# Interface changes in a minibinder against molybdopterin synthase

## The starting design

The starting design was a helical minibinder of 64 residues, lying across strands, loops and helices of the molybdopterin synthase catalytic subunit from Pyrococcus abyssi.

Target sequence: MGKSKVSLVKKPEDFNIEEAIALVSSSSTGGIVIFLGKVRDENLGRKVEKLIYEAYDEMAIKEMERIRNEALDRFPIVDALIWHRIGELEVGENTILVVVSAKHRREAFEACAWIVDEVKKRVPVWKREVTDEGEFWIEGDRHVPVKR

Starting sequence: METVEELKKKVAKKGFDPKAIDEFLAVLKRKGRSNLKIYLKKLLNFSEESRKEFAESVKKLKKQ

Co-folded model of the target and the binder:
């Protein structure tokens, strides 16, 4: 089953890092840089019990595709992959994966950092944390209580 | 603090179709979302290409 280099991943078993690395690897790949986000058990002083990602699916995919294409144009890299989990996530699960392959490591690091920043800025995903003190929307470094 | 209406104006100034913005918010309300500001703030960072496609994508979202 073929996997896309840009994906919203709904099931944790479909978030296969080895497959993601293989998708961007080629004979010209001299280095791979990976950013892997994970659900932590604490954020801003609260114990995180689980995390919920919502997405505007079609636009999130399109925006991630644009970010990937921009990275390929801006950086002398071989390939790039962007996967983002959506739905309910438990502590320790993977949230986002960015994999960049390049001939040399420097451009892979630079492109990976740029891609992560653009994804967090542009991609229409929204994060809600369920904590021991209630549910909160996450806006960068801010928590916003969920209204009932 | 910015109100929903102030954020809608900012989003419209970015070039989003005002009707599509209202339709987007209506979909969110139907899905039970009450904190509309977080959704509007993300639109401010859309690429030009995503902004141009927004109205059509909202029509597809309404069918769900």
């Amino acid at each position: 089953m073929g996997k896309s280099k840009v994906s919203l991943v709904k099931k944790p078993e479909d978030f296969n890092i080895e497959e993601a690395i293989a998708l961007v690897s080629s004979s010209s790949t001299g280095g791979i840089v990976i950013f892997l986000g994970k659900v932590r058990d604490e954020n801003l002083g609260r114990k995180v019990e689980k995390l919920i990602y919502e997405a505007y699916d079609e636009m999130a995919i399109k925006e991630m595709e644009r970010i990937r294409n921009e990275a390929l144009d801006r950086f002398p890299i071989v390939d790039a992959l962007i996967w983002h989990r959506i739905g309910e996530l438990e502590v320790g699960e993977n949230t986002i994966l960015v994999v960049v392959s390049a001939k040399h490591r420097r451009e892979a690091f630079e492109a990976c950092a740029w891609i992560v920043d653009e994804v967090k800025k542009r991609v229409p995903v929204w994060k809600r944390e369920v904590t021991d003190e209630g549910e909160f929307w996450i806006e960068g470094d801010r928590h916003v209580p969920v209204k009932r | 603090m910015e109100t929903v209406e102030e954020l809608k104006k900012k989003v419209a100034k970015k070039g989003f179709d005002p009707k599509a913005i209202d339709e987007f918010l209506a979909v969110l309300k139907r899905k039970g979302r009450s904190n509309l500001k977080i959704y509007l703030k993300k639109l401010l960072n859309f690429s030009e290409e995503s902004r141009k496609e927004f109205a059509e994508s909202v029509k597809k979202l309404k069918k769900q």

In the binder's third helix, Ile38, Tyr39 and Lys42 gathered around target Trp126. In the following loop, Phe46 rested against target Met59 and Pro124. The fourth helix covered target Tyr56 and formed salt bridges with target Glu58, Lys62 and Arg66.

All structures and outcomes were computed, and none was measured. Each round was compared with the parent sequence, meaning the best design up to that point.

## Round 1: F24Y+N35D

Predicted affinity after F24Y+N35D stood far above that of the starting design. Binder Asn35, in a loop, had only grazed the target, whereas Asp35 lay against target Trp137 and Lys147, hydrogen bonding to the tryptophan and the lysine backbone. Binder Tyr24 met target Tyr56, as the phenylalanine had. A better anchored loop was a possible explanation, but this round did not separate the changes. Both were carried forward.

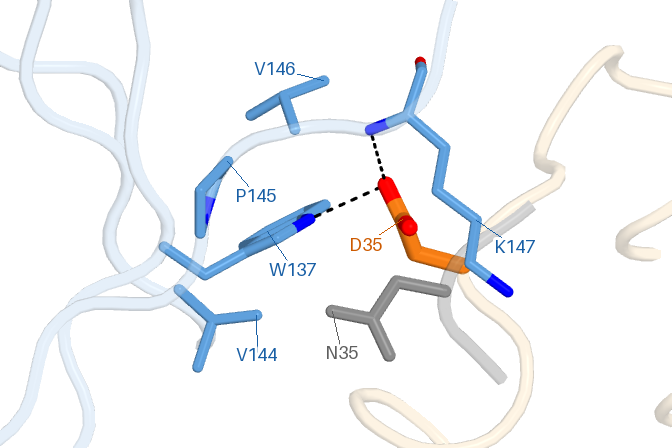
N35D near target Trp137 and Lys147, with the old side chain in gray, the new one in orange and target residues in blue. In every panel, a dashed line is a polar contact in that particular model; a bond that most other predictions lack is treated as absent in the text.

## Round 2: K41R+S50F

With K41R+S50F, interaction with the target was predicted to be essentially unaffected. Binder Arg41 preserved the salt bridge to target Glu139 but lay near the positive charge of target Arg142. Phe50 exchanged the serine's hydrogen bonds to target Glu63 and Arg66 for packing against target Met59, Glu63 and Pro124. Gains and losses may have cancelled, and the pair was not kept.

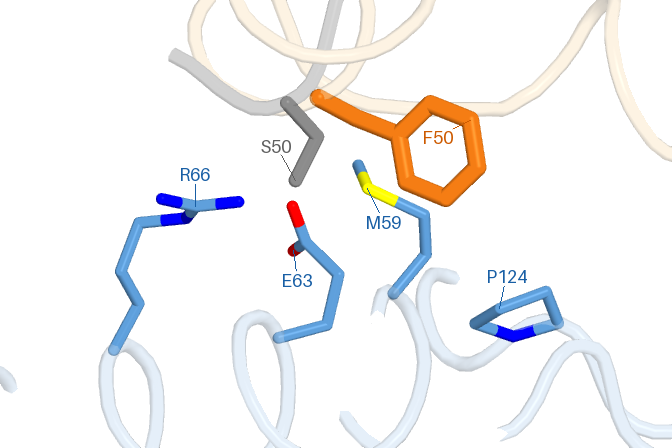
S50F with target Met59, Glu63, Arg66 and Pro124.

## Round 3: S34Q

The S34Q variant was expected to bind much like the parent sequence. Binder Ser34 had brushed target Lys147, and the longer glutamine reached the backbone of target Arg148. A hydrogen bond to this terminal, probably mobile residue may have been worth little. Serine was retained.

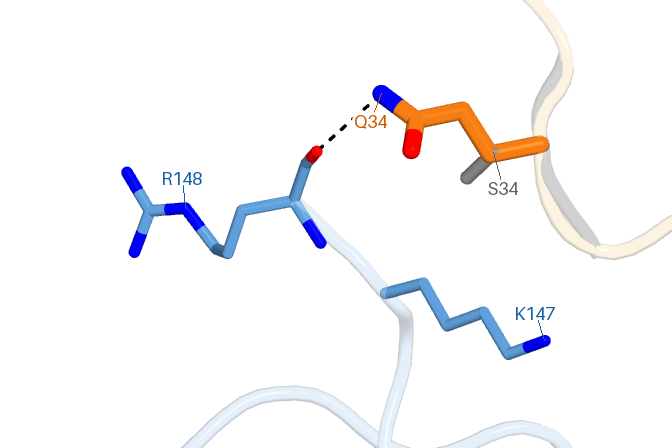
S34Q beside target Lys147 and Arg148.

## Round 4: S50F

By the model's reckoning, S50F alone gave a weaker binder than the parent sequence. The ring again met target Met59, Glu63 and Pro124, while binder Phe46 shifted from target Met59 toward Arg122 and Val123. In this background, the new packing apparently did not repay the loss of the serine's hydrogen bonds, and the change was dropped.

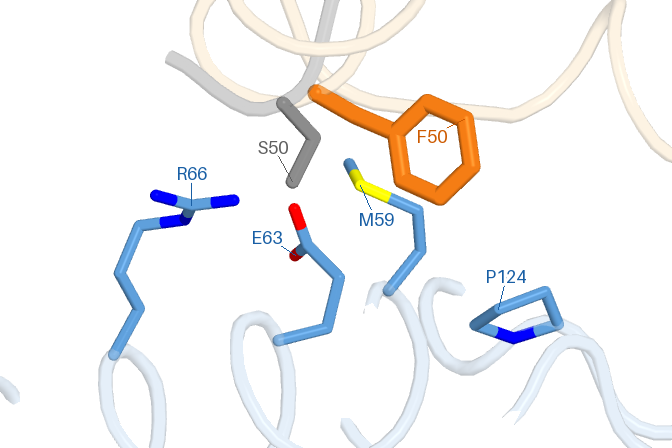
S50F among target Met59, Glu63, Arg66 and Pro124.

## Round 5: D35N

Computed affinity after D35N stood about level with that of the parent sequence. The restored asparagine gave up target Trp137 and Lys147 and hydrogen bonded to target Glu139, while binder Tyr39 lost its bond to target Glu54. With Tyr24 present, the aspartate therefore seemed dispensable, which argued against crediting it alone for round 1. Asp35 stayed.

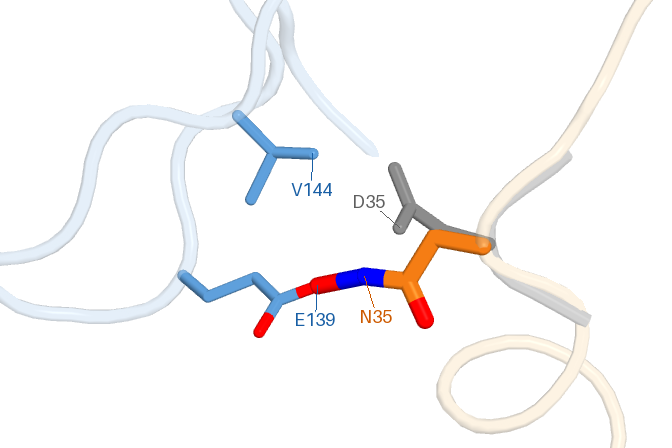
D35N near target Glu139 and Val144, with the old binder laid onto the new pose.

## Round 6: R33K+S50F

Under R33K+S50F, the modelled interaction was about as favourable as before. Binder Lys33 kept the arginine's salt bridge to target Glu54, although it sat near the similarly charged target Arg128. Phe50 packed as in round 4. The lysine may have offset the cost of the phenylalanine, but neither change was adopted.

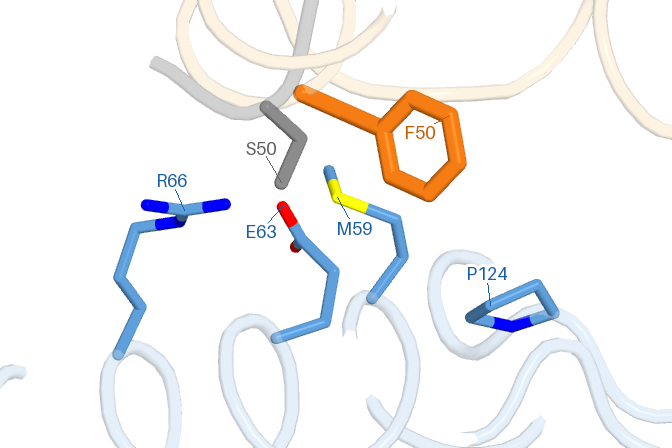
S50F facing target Met59, Glu63, Arg66 and Pro124.

## Round 7: I21V+K41R+S50F

The I21V+K41R+S50F variant was predicted to bind about as tightly as the parent sequence. Neither residue at binder position 21 made lasting contact with the target. Arg41 and Phe50 repeated their contacts from round 2, and binder Ser47 lost its hydrogen bond to target Glu63. Shortening Ile21 appeared to add nothing, and the set was discarded.

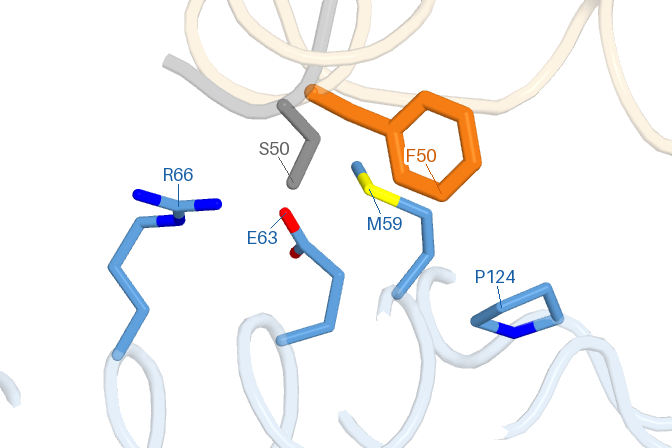
S50F and the surrounding target Met59, Glu63, Arg66 and Pro124.

## Round 8: I38A+Y39K+E53Q

The model rated I38A+Y39K+E53Q a far weaker binder than the parent sequence. Binder Ile38 and Tyr39 had covered target Trp126 and Trp137, and Glu53 had paired with target Lys62 and Arg66. The variant could not be placed reliably, so its contacts were unknown. Stripping hydrophobic cover from the tryptophans was a plausible cause, though no change was isolated. All were rejected.

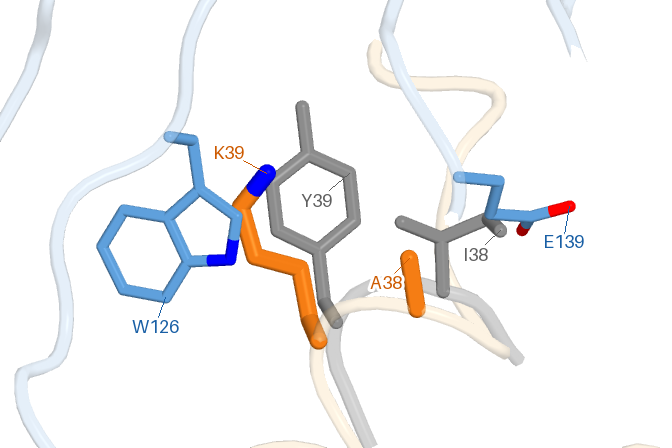
I38A+Y39K near target Trp126 and Glu139, with the old binder laid onto the new pose.

## Round 9: I21V+K41R

Predicted affinity after I21V+K41R remained close to that of the parent sequence. Binder Val21 did not engage the target, and Arg41 took over the lysine's salt bridge to target Glu139 while approaching target Arg142. Either positive side chain seemed adequate there, and the parent sequence was unchanged.

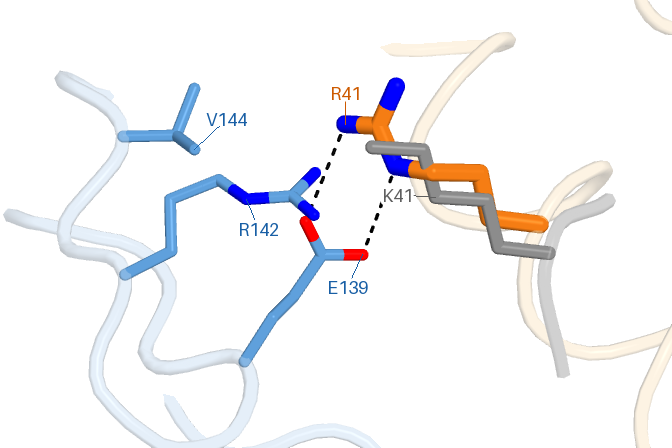
K41R with target Glu139, Arg142 and Val144.

## Round 10: V11M+K41R+S50F

With V11M+K41R+S50F, interaction with the target was predicted to be favoured over that of the parent sequence. Arg41 and Phe50 made their earlier contacts, and binder Leu43 now reached target Trp126. Only V11M distinguished this variant from the neutral one of round 2, yet neither valine nor methionine at this first-helix position held any target contact. Its effect may have been indirect, through the binder's own packing. All three changes were carried forward.

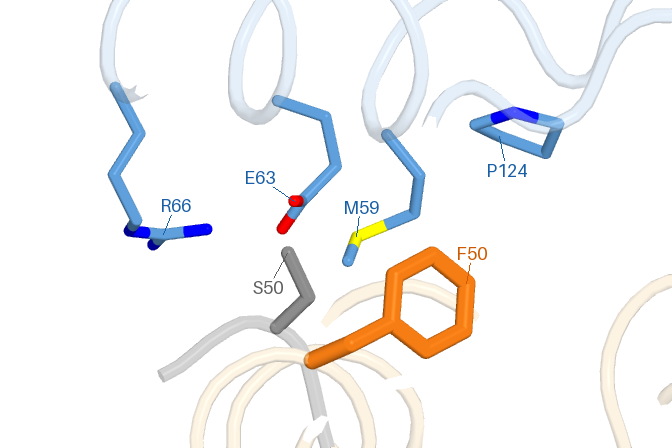
S50F alongside target Met59, Glu63, Arg66 and Pro124.

## Round 11: D35M+F46W+S57R

The D35M+F46W+S57R variant was expected to bind far more loosely than the new parent sequence. Binder Asp35 had bonded to target Trp137 and Lys147, Phe46 had fitted against target Arg122 to Pro124, and Ser57 had bonded to target Tyr56 and Glu58. No dependable pose emerged afterwards. The larger side chains may have crowded these sites or broken their hydrogen bonds, and none was kept.

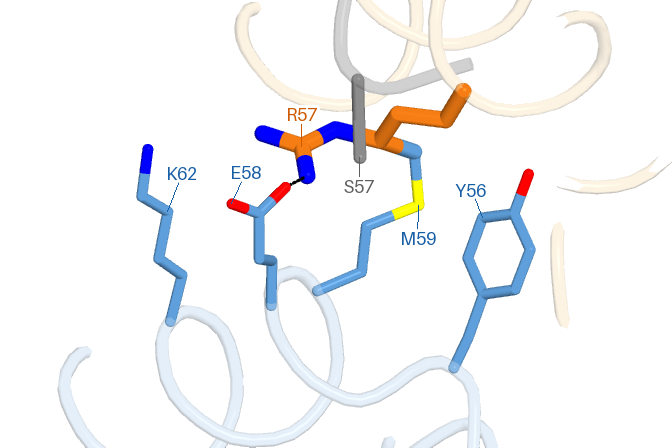
S57R near target Tyr56, Glu58, Met59 and Lys62.

## Round 12: I38G+Y39F

By the model's estimate, I38G+Y39F was a far weaker binder than the parent sequence, and its placement was uncertain. Glycine removed the side chain that had touched target Trp137 and Val144, and it also tends to destabilise helices. Phenylalanine lacked the hydroxyl for the bond to target Glu54. As in round 8, this pair of binder positions appeared important, and both changes were rejected.

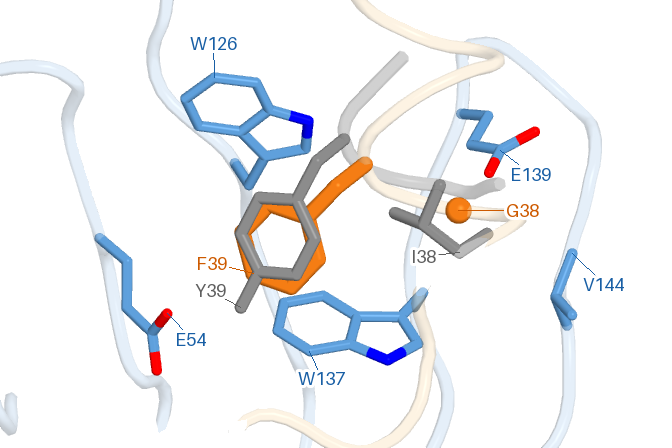
I38G+Y39F with target Glu54, Trp126, Trp137 and Val144.

## Round 13: Y24F+L25I+R33K

Modelled affinity after Y24F+L25I+R33K stood roughly level with that of the parent sequence. Binder Phe24 still met target Tyr56, Lys33 still paired with target Glu54, and position 25 stayed clear of the interface. The Tyr24 hydroxyl seemed unnecessary here, although the accompanying changes could have masked a loss. The set was not adopted.

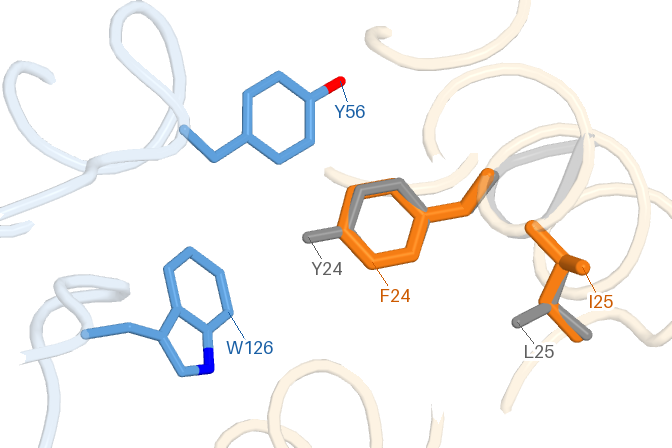
Y24F+L25I near target Tyr56 and Trp126.

## Round 14: E53Q+L61S

Under E53Q+L61S, the predicted interaction was disfavoured relative to the parent sequence. Binder Gln53 avoided the like charge of target Glu63 but forfeited the salt bridge to target Arg66. Ser61 lost the leucine's hold on target Tyr56, which also lost packing from binder Tyr24 and a backbone hydrogen bond from binder Val58. Either change could have been responsible, and both were dropped.

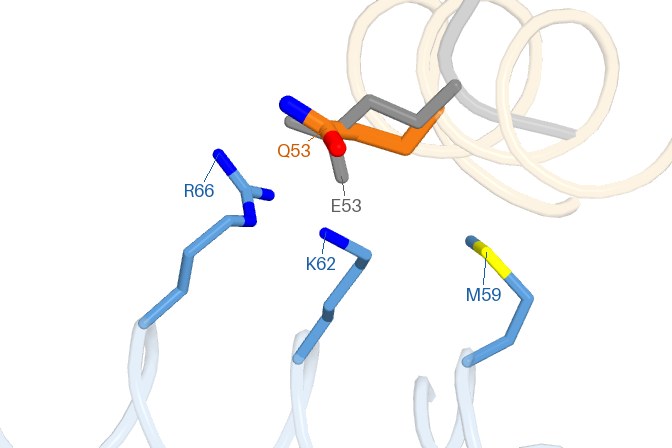
E53Q with target Met59, Lys62 and Arg66.

## Round 15: L25I

The L25I variant was predicted to bind much as the parent sequence did. Neither isomer at this position in the binder's second helix contacted the target consistently, which probably explained the indifference. Leucine was retained.

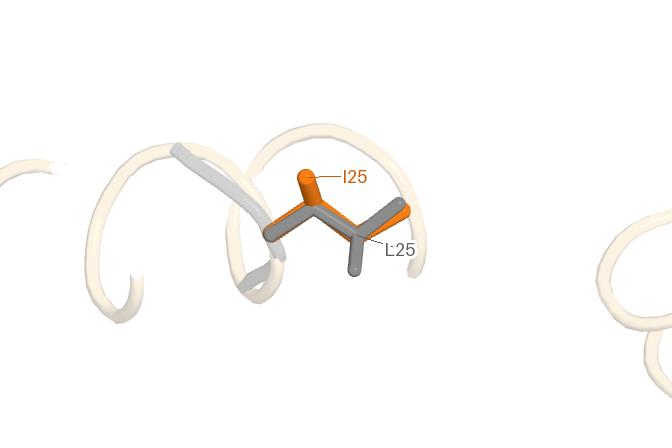
L25I, with no target residue close enough to be drawn.

## Round 16: K13E

The model judged K13E about as good a binder as the parent sequence. The change reversed a charge in the binder's first helix, but neither side chain had a stable target partner. The site was presumably too remote to matter, and Lys13 stayed.

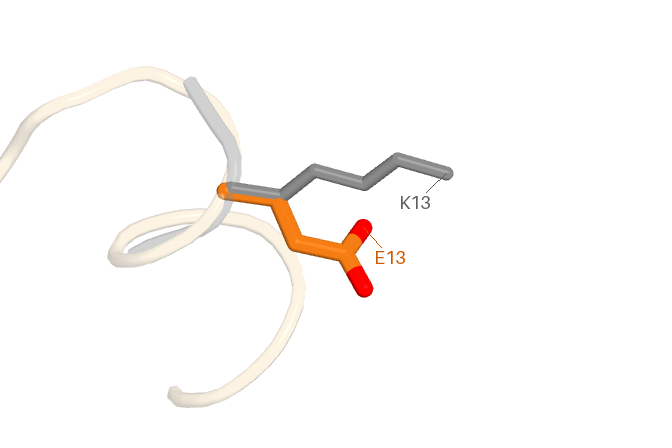
K13E, with no target residue within drawing distance.

## Round 17: S34E+D35Y

Computed affinity after S34E+D35Y fell below that of the parent sequence. Binder Glu34 only skimmed the target's terminus. Tyr35 lay against target Val146 and Lys147 and bonded to the backbone of target Lys147 and Arg148, but lost the aspartate's contacts with target Trp137. Since Asn35 had lost those without penalty, the ring's bulk or the charge at position 34 may have contributed. Neither change was kept.

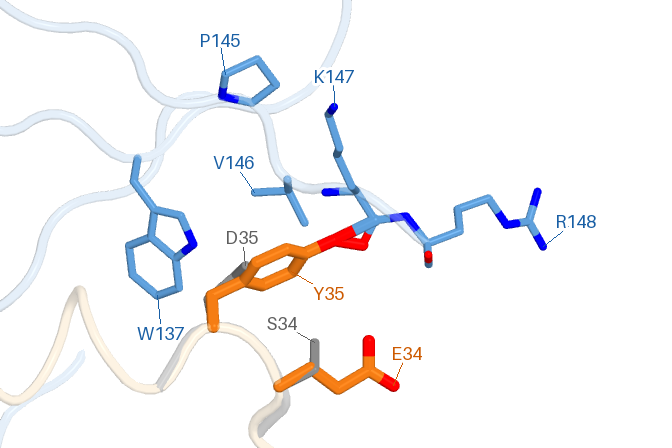
S34E+D35Y beside target Trp137, Val146, Lys147 and Arg148.

## Round 18: R33K

With R33K alone, interaction with the target was predicted to be slightly favoured. Binder Lys33 maintained the salt bridge to target Glu54, and binder Ser57 gained a backbone hydrogen bond to target Tyr56. The local contacts did not explain the small gain. The change entered the parent sequence.

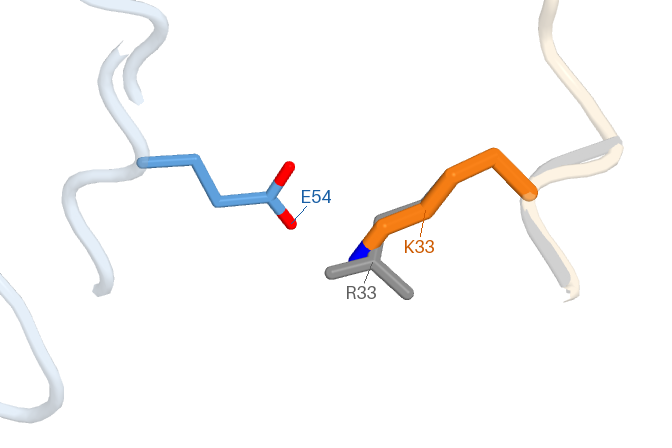
R33K opposite target Glu54.

## Round 19: Y24M+I38M

The Y24M+I38M variant was expected to bind far more loosely than the parent sequence. Binder Met24 still touched target Tyr56, and Met38 retained the contacts with target Trp126, Trp137 and Val144. However, binder Ser57 and Val58 lost some of their contacts around target Tyr56 and Glu58. Flexible methionines may have supported the interface less well than aromatic and branched side chains, though the contacts hardly explained so large a drop. The pair was rejected.

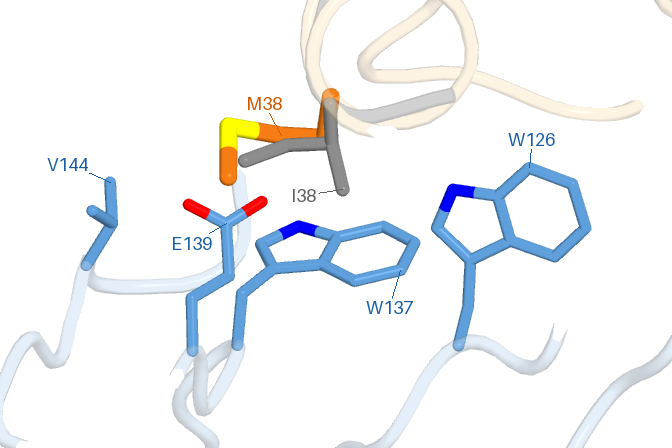
I38M with target Trp126, Trp137, Glu139 and Val144.

## The resulting design and the target's preferences

The best design came from round 18. It carried V11M+F24Y+R33K+N35D+K41R+S50F, had a confidently modelled interface, and was predicted to bind far better than the starting design.

Final sequence: METVEELKKKMAKKGFDPKAIDEYLAVLKRKGKSDLKIYLRKLLNFSEEFRKEFAESVKKLKKQ

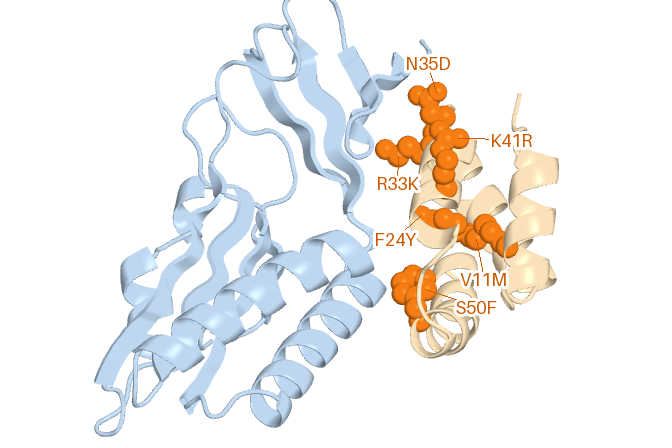
The final complex, with the target in pale blue, the binder in pale orange and side chains that differ from the start as orange spheres.

The predictions favoured hydrophobic cover over two aromatic regions of the target. Binder Ile38, Tyr39 and Leu43 covered the region of target Trp126 and Trp137, with a branched side chain at 38 and a hydrogen-bonding ring at 39. Binder Tyr24, Phe54, Val58 and Leu61 surrounded target Tyr56, with the small, polar Ser57 bonding to it. Binder Phe46 and Phe50 packed around target Pro124, although Phe50 was unfavourable alone and was part of a gain only alongside Met11 and Arg41.

Around these regions, the favoured designs matched the target's charges. Binder positions 33, 41 and 60 were positive opposite target Glu54, Glu139 and Glu58, and binder Glu49 and Glu53 faced target Arg66. Position 35 was suited by a compact polar residue, either aspartate or asparagine.

The predictions disfavoured variants that replaced Ile38 together with Tyr39 or Tyr24, enlarged positions 35, 46 and 57, paired Glu34 with Tyr35, or shortened Leu61 while neutralising Glu53. Each of these cautions came from combined changes, so it applied more firmly to the combination than to any single residue.